Designing an antibody Fv against EAF3

The target is chromatin modification-related protein EAF3 from Eurotiomycetidae: MPPQKQMYQKDEVVLCFHHDILYDAKILDSRLESPEDKNSLYEYRVHYKGWKHTWDDWVSQDRLRKYTEENKELASTLRRQAEAAMRSRTKSGKKKQLI

The starting Fv and first reference, numbered sequentially along each chain: VH: EVQLVQSGPELKKPGASVKVSCKASGYDITKNNLNWVRQAPGQGLEWMGWINTYTGKPTYADDFKGRFVFSLDTSVSTAYLQISSLKAEDTAVYYCERVSFDENWGQGTLVTVSS VL: DIQVTQSPSSLSASVGDRVTITCITSTDVGFMFNWYQQKPGKVPKLLISGASNLQPGVPSRFSGSGSGTDFTLTISSLQPEDVATYYCLQEEEDSDTFGQGTKVEIK

Backbone model:
Amino acid sequence: MPPQKQMYQKDEVVLCFHHDILYDAKILDSRLESPEDKNSLYEYRVHYKGWKHTWDDWVSQDRLRKYTEENKELASTLRRQAEAAMRSRTKSGKKKQLI
Amino acid sequence: EVQLVQSGPELKKPGASVKVSCKASGYDITKNNLNWVRQAPGQGLEWMGWINTYTGKPTYADDFKGRFVFSLDTSVSTAYLQISSLKAEDTAVYYCERVSFDENWGQGTLVTVSS
Amino acid sequence: DIQVTQSPSSLSASVGDRVTITCITSTDVGFMFNWYQQKPGKVPKLLISGASNLQPGVPSRFSGSGSGTDFTLTISSLQPEDVATYYCLQEEEDSDTFGQGTKVEIK
Repeated sequence: MPPQKQMYQKDEVVLCFHHDILYDAKILDSRLESPEDKNSLYEYRVHYKGWKHTWDDWVSQDRLRKYTEENKELASTLRRQAEAAMRSRTKSGKKKQLI
Repeated sequence: EVQLVQSGPELKKPGASVKVSCKASGYDITKNNLNWVRQAPGQGLEWMGWINTYTGKPTYADDFKGRFVFSLDTSVSTAYLQISSLKAEDTAVYYCERVSFDENWGQGTLVTVSS
Repeated sequence: DIQVTQSPSSLSASVGDRVTITCITSTDVGFMFNWYQQKPGKVPKLLISGASNLQPGVPSRFSGSGSGTDFTLTISSLQPEDVATYYCLQEEEDSDTFGQGTKVEIK
């Protein structure tokens, strides 16, 4: 197994998944998920940009993405896909009722 | 299964104290912060404040500074609300709420304060 | 210090009607705004977070909109199971305030 490595640093701006949407966030702190396991991954305390600190959250590493242009574009795409899915479902239901 | 299980109903006299517990199961209580919310009979919801479950630091709404104390014991996965010098107007259902996109509420604890 | 004015305090509507509930805050709270549903005898349930984010399992007939000081919860087609009291919450900077609630009933 590869050596455990902290991928994100305090104060780093990141993207964080909640459900299928990526949100802008900031790393507040890190800790080992399993402190007694020397191969443990890190988990991270995040602050969601624009949200109250009551919403701060400990998240596993797999919920995080680096703040790159690629990942920012992914975040935009995911938002558009969620909105399009809702519109499609509503329109389809109305058409079937009329016929 | 993620749950917040609160202690049972309390009947108290004015001037007494009460301690409501809120036990988290199915997740690490430190992962998400907790709100405390009350609802007097037949009335709306009232935000009381929150506790940072990572640091243990409480924050109180202005009307709840003084007689209300939030605390945390992570060794038993339990948050507490203590109310001292109980008054009749403290009669309410008290809720703990996990602050998360996957939010949860405790079932509520009725505290009744009567002479 | 932030005041929240929720209106109406109660309403009665028919199944299938569009229902609109409004909250107005005394200061700009950005998107720091949530909507909750409380059915009779039940604990509250978060419907919408961040002004417009529909929570998992909440029917798509519910939507939230607004910015700054004016916020709206809309039920596009009222159903019998939507009978409840609805509350808004502003959560700007540890000064959180619930609206007074809107009791929704079926005619």

All structures are modelled, and all effects on binding are predicted from those models rather than measured.

1. Problem: Heavy-chain W50 rests against target H53 and T54, and heavy-chain F101 against target H18, Y48, W51 and W55. Would W50S with F101L likely compromise the hold on the target? Solution: Yes, the predicted hold is far weaker, and the reference stays. The complex cannot be modelled with confidence. Losing two aromatic rings probably removes much of the packing, though neither mutation can be blamed alone.

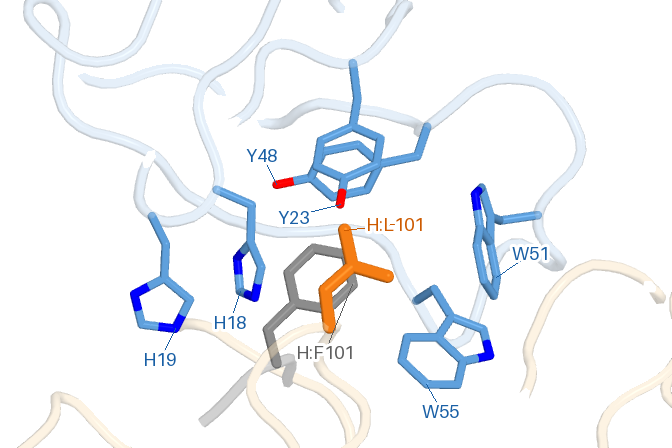
Heavy-chain F101L near target H18, Y48, W51 and W55, with the old side chain gray, the new one orange and the target's residues blue. In every panel, a dashed line is a polar contact in that particular model; a bond that most other predictions lack is treated as absent in the text.

2. Problem: Light-chain Q55 has no lasting target contact, while light-chain D94 forms a salt bridge with target K52. Are Q55H and D94E together likely to hurt the interaction? Solution: Yes, they are predicted to hurt it, so both are dropped. H55 makes no stable contact, E94 only grazes K52, and the binder shifts. The longer acid may fit less well, but either mutation could be responsible.

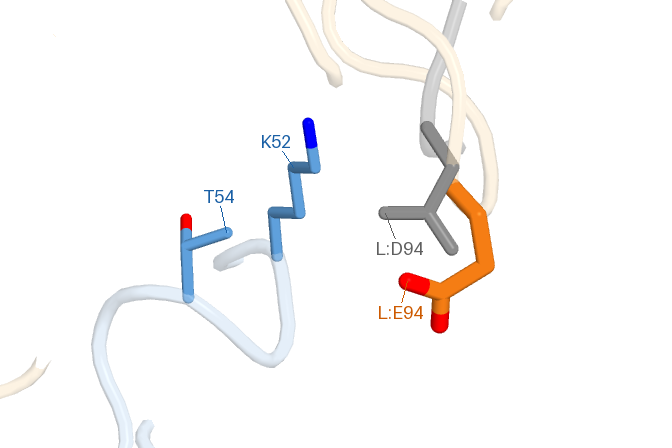
Light-chain D94E beside target K52 and T54.

3. Problem: Heavy-chain S100 just brushes target W55, and light-chain L54 makes no consistent contact. Up, down or flat: how do S100Y and L54Y affect binding? Solution: Up, by prediction, and this design becomes the reference. Y100 only skims target W55, D57 and R63, whereas light-chain Y54 lies against target M86 and R89. The binder repositions, gaining hydrogen bonds to target Y23 and R89 while heavy-chain F101 trades Y48 and W51 for H19. The tyrosine's reach to the M86 helix plausibly helps.

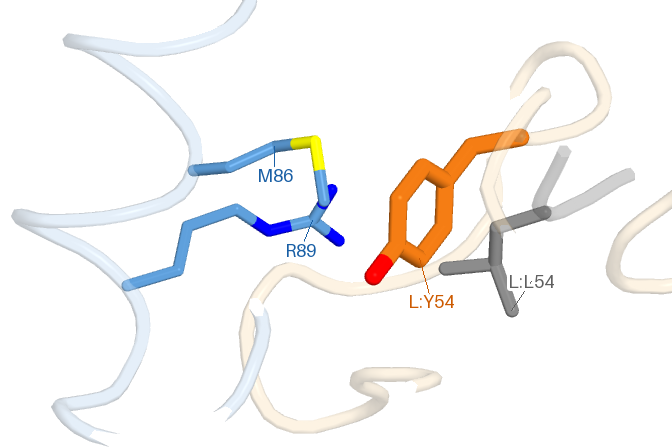
Light-chain L54Y with target M86 and R89.

4. Problem: Heavy-chain Y100 skims target W55, D57 and R63, and light-chain G50 has no regular contact. If the reversion Y100S and G50H were the only differences from the reference, would binding remain the same? Solution: No, it is predicted to increase, and both carry forward alongside L54Y. S100 again brushes W55, while H50 presses against target W51 and W55. A ring where glycine had no side chain probably adds useful packing, though the reversion may contribute too.

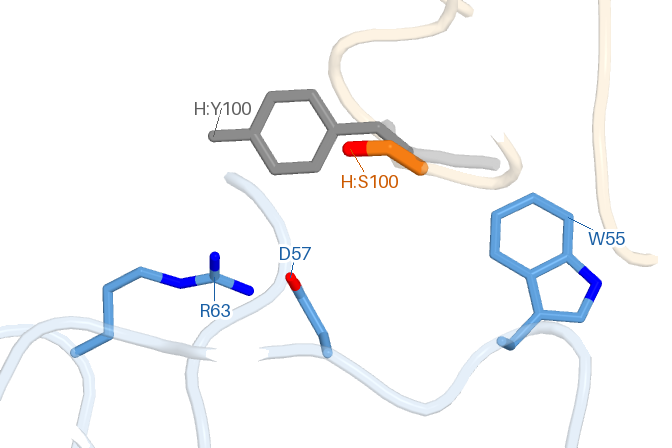
Heavy-chain Y100S near target W55, D57 and R63.

5. Problem: Light-chain framework residue S49 sits against target W55, and light-chain E93 lightly touches target K52. Do S49P and E93L tend to improve or spoil binding? Solution: Neither, in the prediction, so the reference stands. P49 meets both W51 and W55, and L93 loses touch with the target. Packing grows around W51 but is lost at target M86 and between light-chain H50 and W55, so gains and losses may cancel.

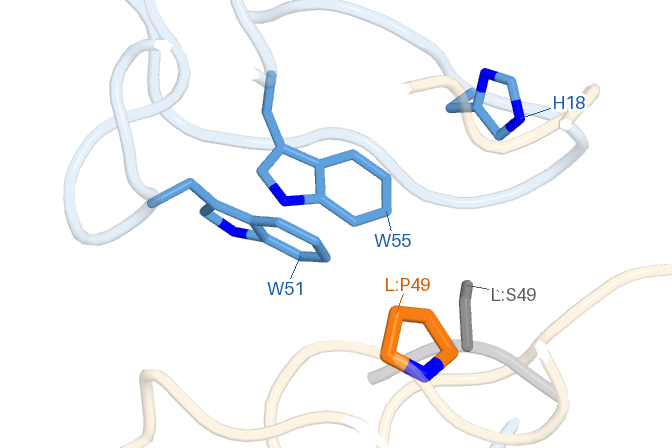
Light-chain S49P among target H18, W51 and W55.

6. Problem: Heavy-chain W50 covers target H53 and T54, and light-chain H50 meets target W51 and W55. Would heavy-chain W50D with light-chain H50I likely compromise the hold? Solution: Yes, the modelled hold weakens, and neither is kept. I50 retains both tryptophan contacts. D50 hydrogen-bonds to T54 and forms a salt bridge with target K52, but light-chain D94 loses its own. Swapping one bridge for another may not repay the lost ring against H53.

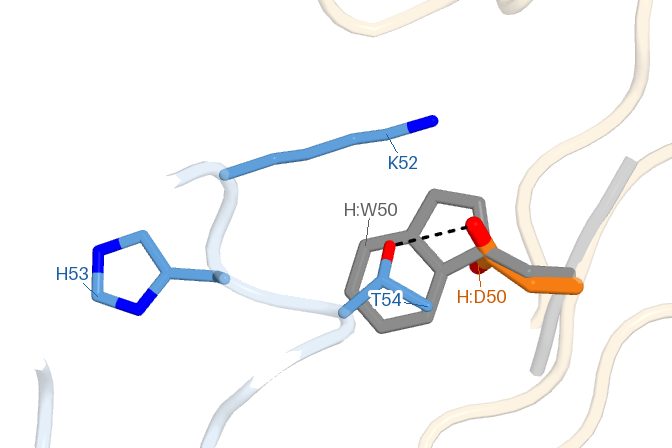
Heavy-chain W50D with target K52, H53 and T54.

7. Problem: Heavy-chain N33, in CDR-H1, nestles against target T54 and hydrogen-bonds to target R45 and the backbone of H53 and T54. Is N33R likely to hurt the interaction? Solution: Yes, severely in the prediction, and it is discarded. R33 stays on T54 but loses the bonds to R45 and H53, and heavy-chain W50 and V99 each lose a contact. A long, positive side chain probably crowds this spot and repels R45.

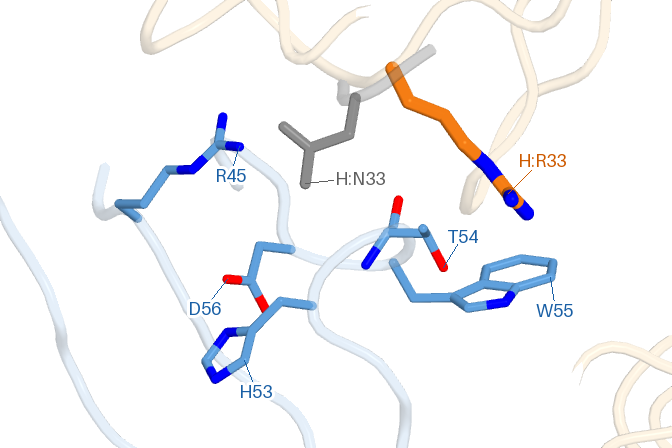
Heavy-chain N33R near target R45, H53 and T54.

8. Problem: Light-chain F31, in CDR-L1, only grazes target W51. Up, down or flat: how does F31L affect binding? Solution: Flat, as computed, leaving the reference in place. L31 has no persistent contact, suggesting that the ring contributes little.

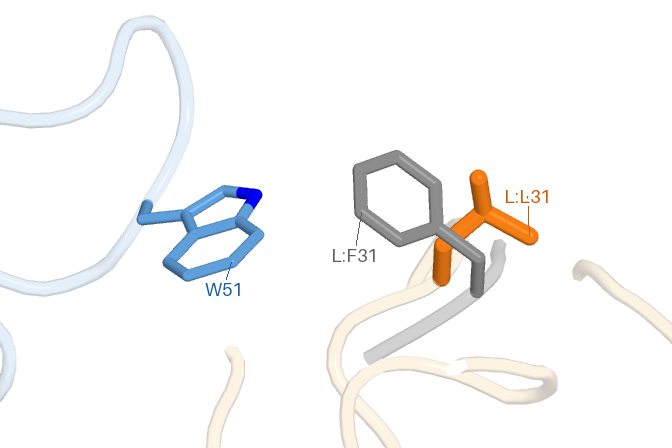
Light-chain F31L near target W51.

9. Problem: Light-chain F31 grazes target W51, and light-chain E91, in CDR-L3, hydrogen-bonds to target W55. With F31L and E91L as the only differences, would binding remain the same? Solution: Yes, it is expected to stay about level, and the reference holds. L31 sits clear of the target, L91 leans on W55, and light-chain D94 exchanges its salt bridge with target K52 for a backbone hydrogen bond. Hydrophobic contact may make up for the lost polar ones.

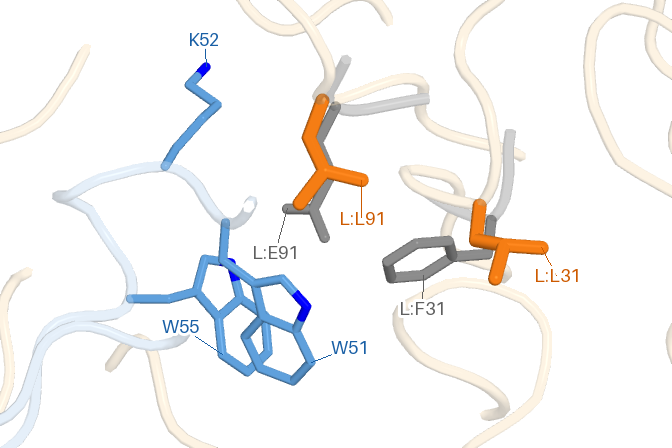
Light-chain E91L and F31L with target W51, K52 and W55.

10. Problem: Light-chain F31 and E91 still meet target W51 and W55, respectively. Do F31G and E91N tend to improve or spoil binding? Solution: They seem to do neither in the model, and are not adopted. G31 makes no stable contact, N91 only brushes target K52 and W55, and the light-chain D94 salt bridge disappears. Neither that bridge nor the E91 hydrogen bond appears essential.

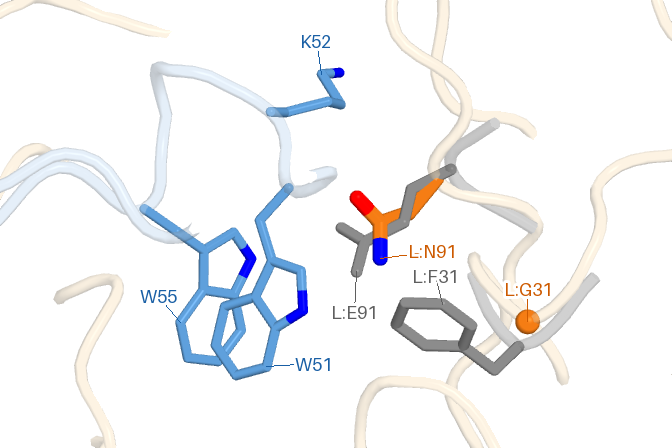
Light-chain E91N and F31G with target W51, K52 and W55.

11. Problem: Heavy-chain N33 links target R45, H53 and T54, and light-chain S49 adjoins target W55. Would N33R with S49T likely compromise the hold? Solution: Yes, the predicted loss is large, so the reference remains. T49 keeps the W55 contact. The binder shifts, and R33 engages T54 and W55 but gives up R45 and H53. Since N33R alone does similar damage, it is the probable cause.

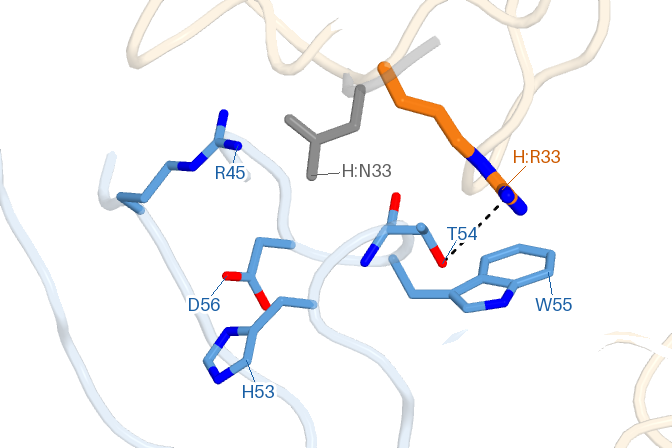
Heavy-chain N33R beside target R45, H53, T54 and W55.

12. Problem: Heavy-chain T53, in CDR-H2, has no lasting target contact. Is T53K likely to hurt the interaction? Solution: No, the predicted interaction is about the same, and T53 stays. K53 finds no partner either. Three CDR-H1 residues lose hydrogen bonds to target R45, while new ones form to target D56, D57 and H19, perhaps balancing the loss.

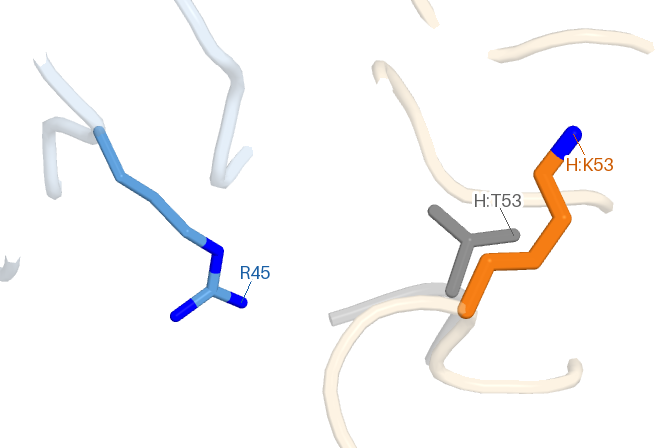
Heavy-chain T53K near target R45.

13. Problem: Light-chain F33, in CDR-L1, makes no consistent contact with the target. Up, down or flat: how does F33V affect binding? Solution: Flat, by prediction, so the reference is retained. V33 is also away from the interface, which probably explains the indifference.

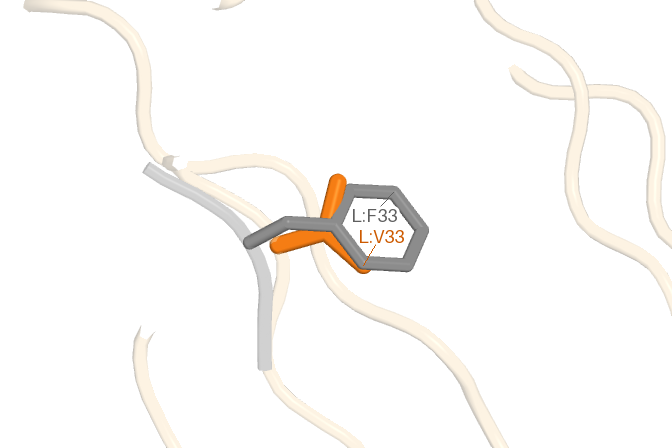
Light-chain F33V, with the old binder laid onto the new pose and no target residue close enough to draw.

14. Problem: Light-chain N34 lightly touches target W55. If N34I were the only difference from the reference, would binding remain the same? Solution: Yes, modelled binding hardly changes, and N34 is kept. I34 touches W55 just as lightly, apparently too little for its hydrophobicity to pay off.

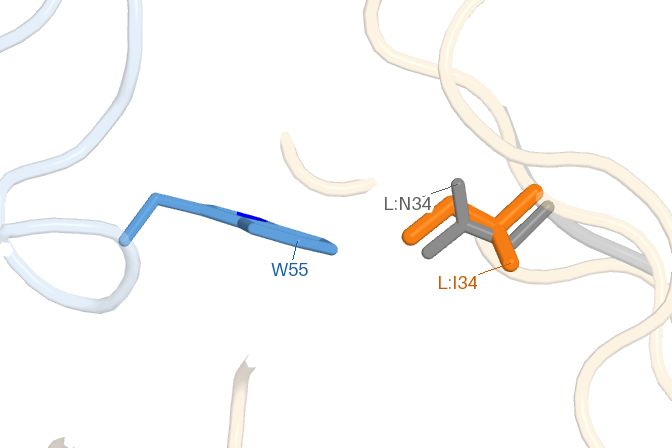
Light-chain N34I near target W55.

15. Problem: Light-chain E91 hydrogen-bonds to target W55. Does E91Y tend to improve or spoil binding? Solution: It is predicted to spoil it badly, and is set aside. Y91 lies against W55, while light-chain S49 loses that contact and light-chain D94 loses its bridge to target K52. Designs with leucine or asparagine here also lose the bridge without penalty, so tyrosine's bulk is the likelier problem.

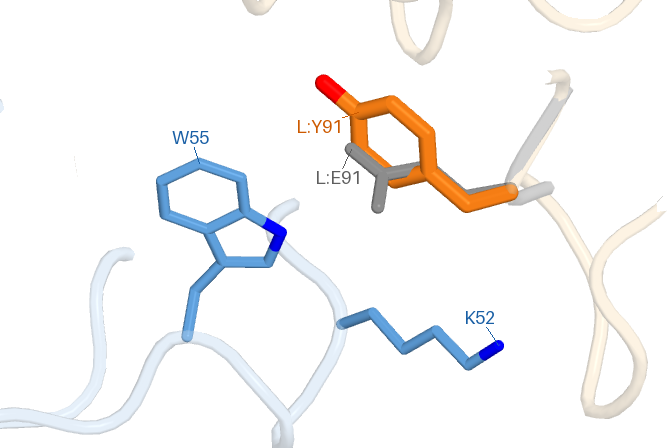
Light-chain E91Y with target K52 and W55.

16. Problem: Heavy-chain N33 bonds to target R45, H53 and T54. Heavy-chain Y54 hydrogen-bonds to target D29 and rests against D29, R45 and W58. Would N33W with Y54K likely compromise the hold? Solution: Yes, the computed hold is much weaker, and both are dropped. W33 contacts H53 and T54 without hydrogen bonds. K54 forms a salt bridge with D29 but abandons R45 and W58, and heavy-chain K31 loses its backbone bond to W58. Either mutation could plausibly disrupt this closely fitted patch.

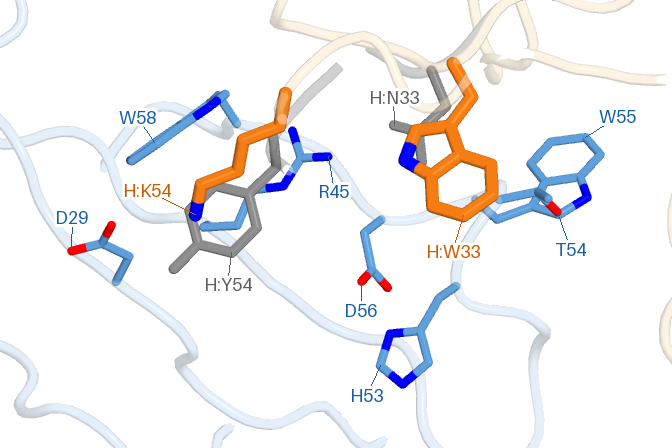
Heavy-chain N33W and Y54K among target D29, R45, H53, T54 and W58.

17. Problem: Light-chain F31 lies at the edge of target W51. Is F31W likely to hurt the interaction? Solution: No, the model shows little change, and the reference stands. Even the larger ring finds no stable contact, so side-chain size seems unimportant here.

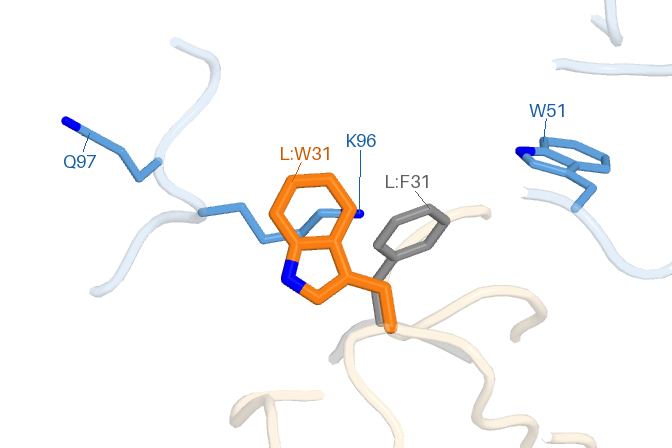
Light-chain F31W with target W51, K96 and Q97.

18. Problem: Heavy-chain N52, in CDR-H2, just brushes target R45. Up, down or flat: how does N52D affect binding? Solution: Up, by prediction, and this design becomes the reference. D52 forms a salt bridge with R45, while heavy-chain T30 and K31 lose their backbone hydrogen bonds to it. Adding a complementary charge with almost no change in shape probably outweighs those losses.

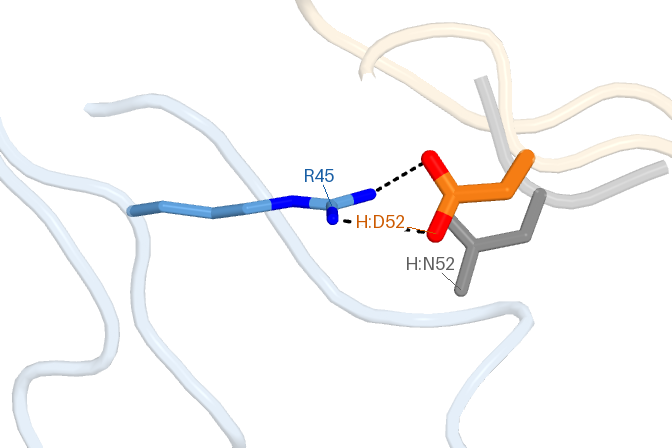
Heavy-chain N52D beside target R45.

The best design carries heavy-chain N52D and light-chain G50H and L54Y. It has a confidently modelled interface and is predicted to bind far better than the start: VH: EVQLVQSGPELKKPGASVKVSCKASGYDITKNNLNWVRQAPGQGLEWMGWIDTYTGKPTYADDFKGRFVFSLDTSVSTAYLQISSLKAEDTAVYYCERVSFDENWGQGTLVTVSS VL: DIQVTQSPSSLSASVGDRVTITCITSTDVGFMFNWYQQKPGKVPKLLISHASNYQPGVPSRFSGSGSGTDFTLTISSLQPEDVATYYCLQEEEDSDTFGQGTKVEIK

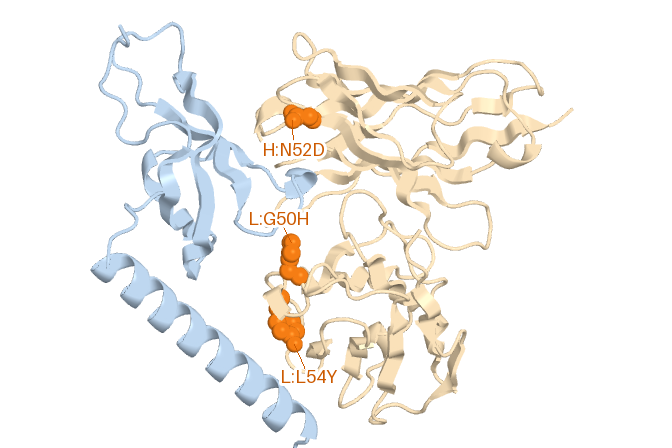
The whole final complex, with the target pale blue, the binder pale orange and the side chains that differ from the start as orange spheres.

Around target R45, the predictions favor a compact hydrogen-bonding asparagine at heavy-chain 33, an aspartate at heavy-chain 52 and a tyrosine at heavy-chain 54. Heavy-chain D28 and K31 pair with target R31 and E43, and light-chain D94 and D96 with target K52, although the D94 bridge appears dispensable.

Elsewhere, the favored designs rely on rings: heavy-chain W50 against target H53 and T54, heavy-chain F101 in the aromatic cluster of target H18, Y23, Y48 and W51, light-chain H50 against target W51 and W55, and light-chain Y54 against target M86 and R89. These positions are only tested in paired mutations, so their individual contributions remain inferred.

The predictions argue against arginine, and probably other bulky residues, at heavy-chain 33, against tyrosine at light-chain 91, and against stripping the heavy chain's contacting aromatics. The mutations tried at light-chain 31, 33 and 34 and heavy-chain 53 are tolerated but bring no predicted gain.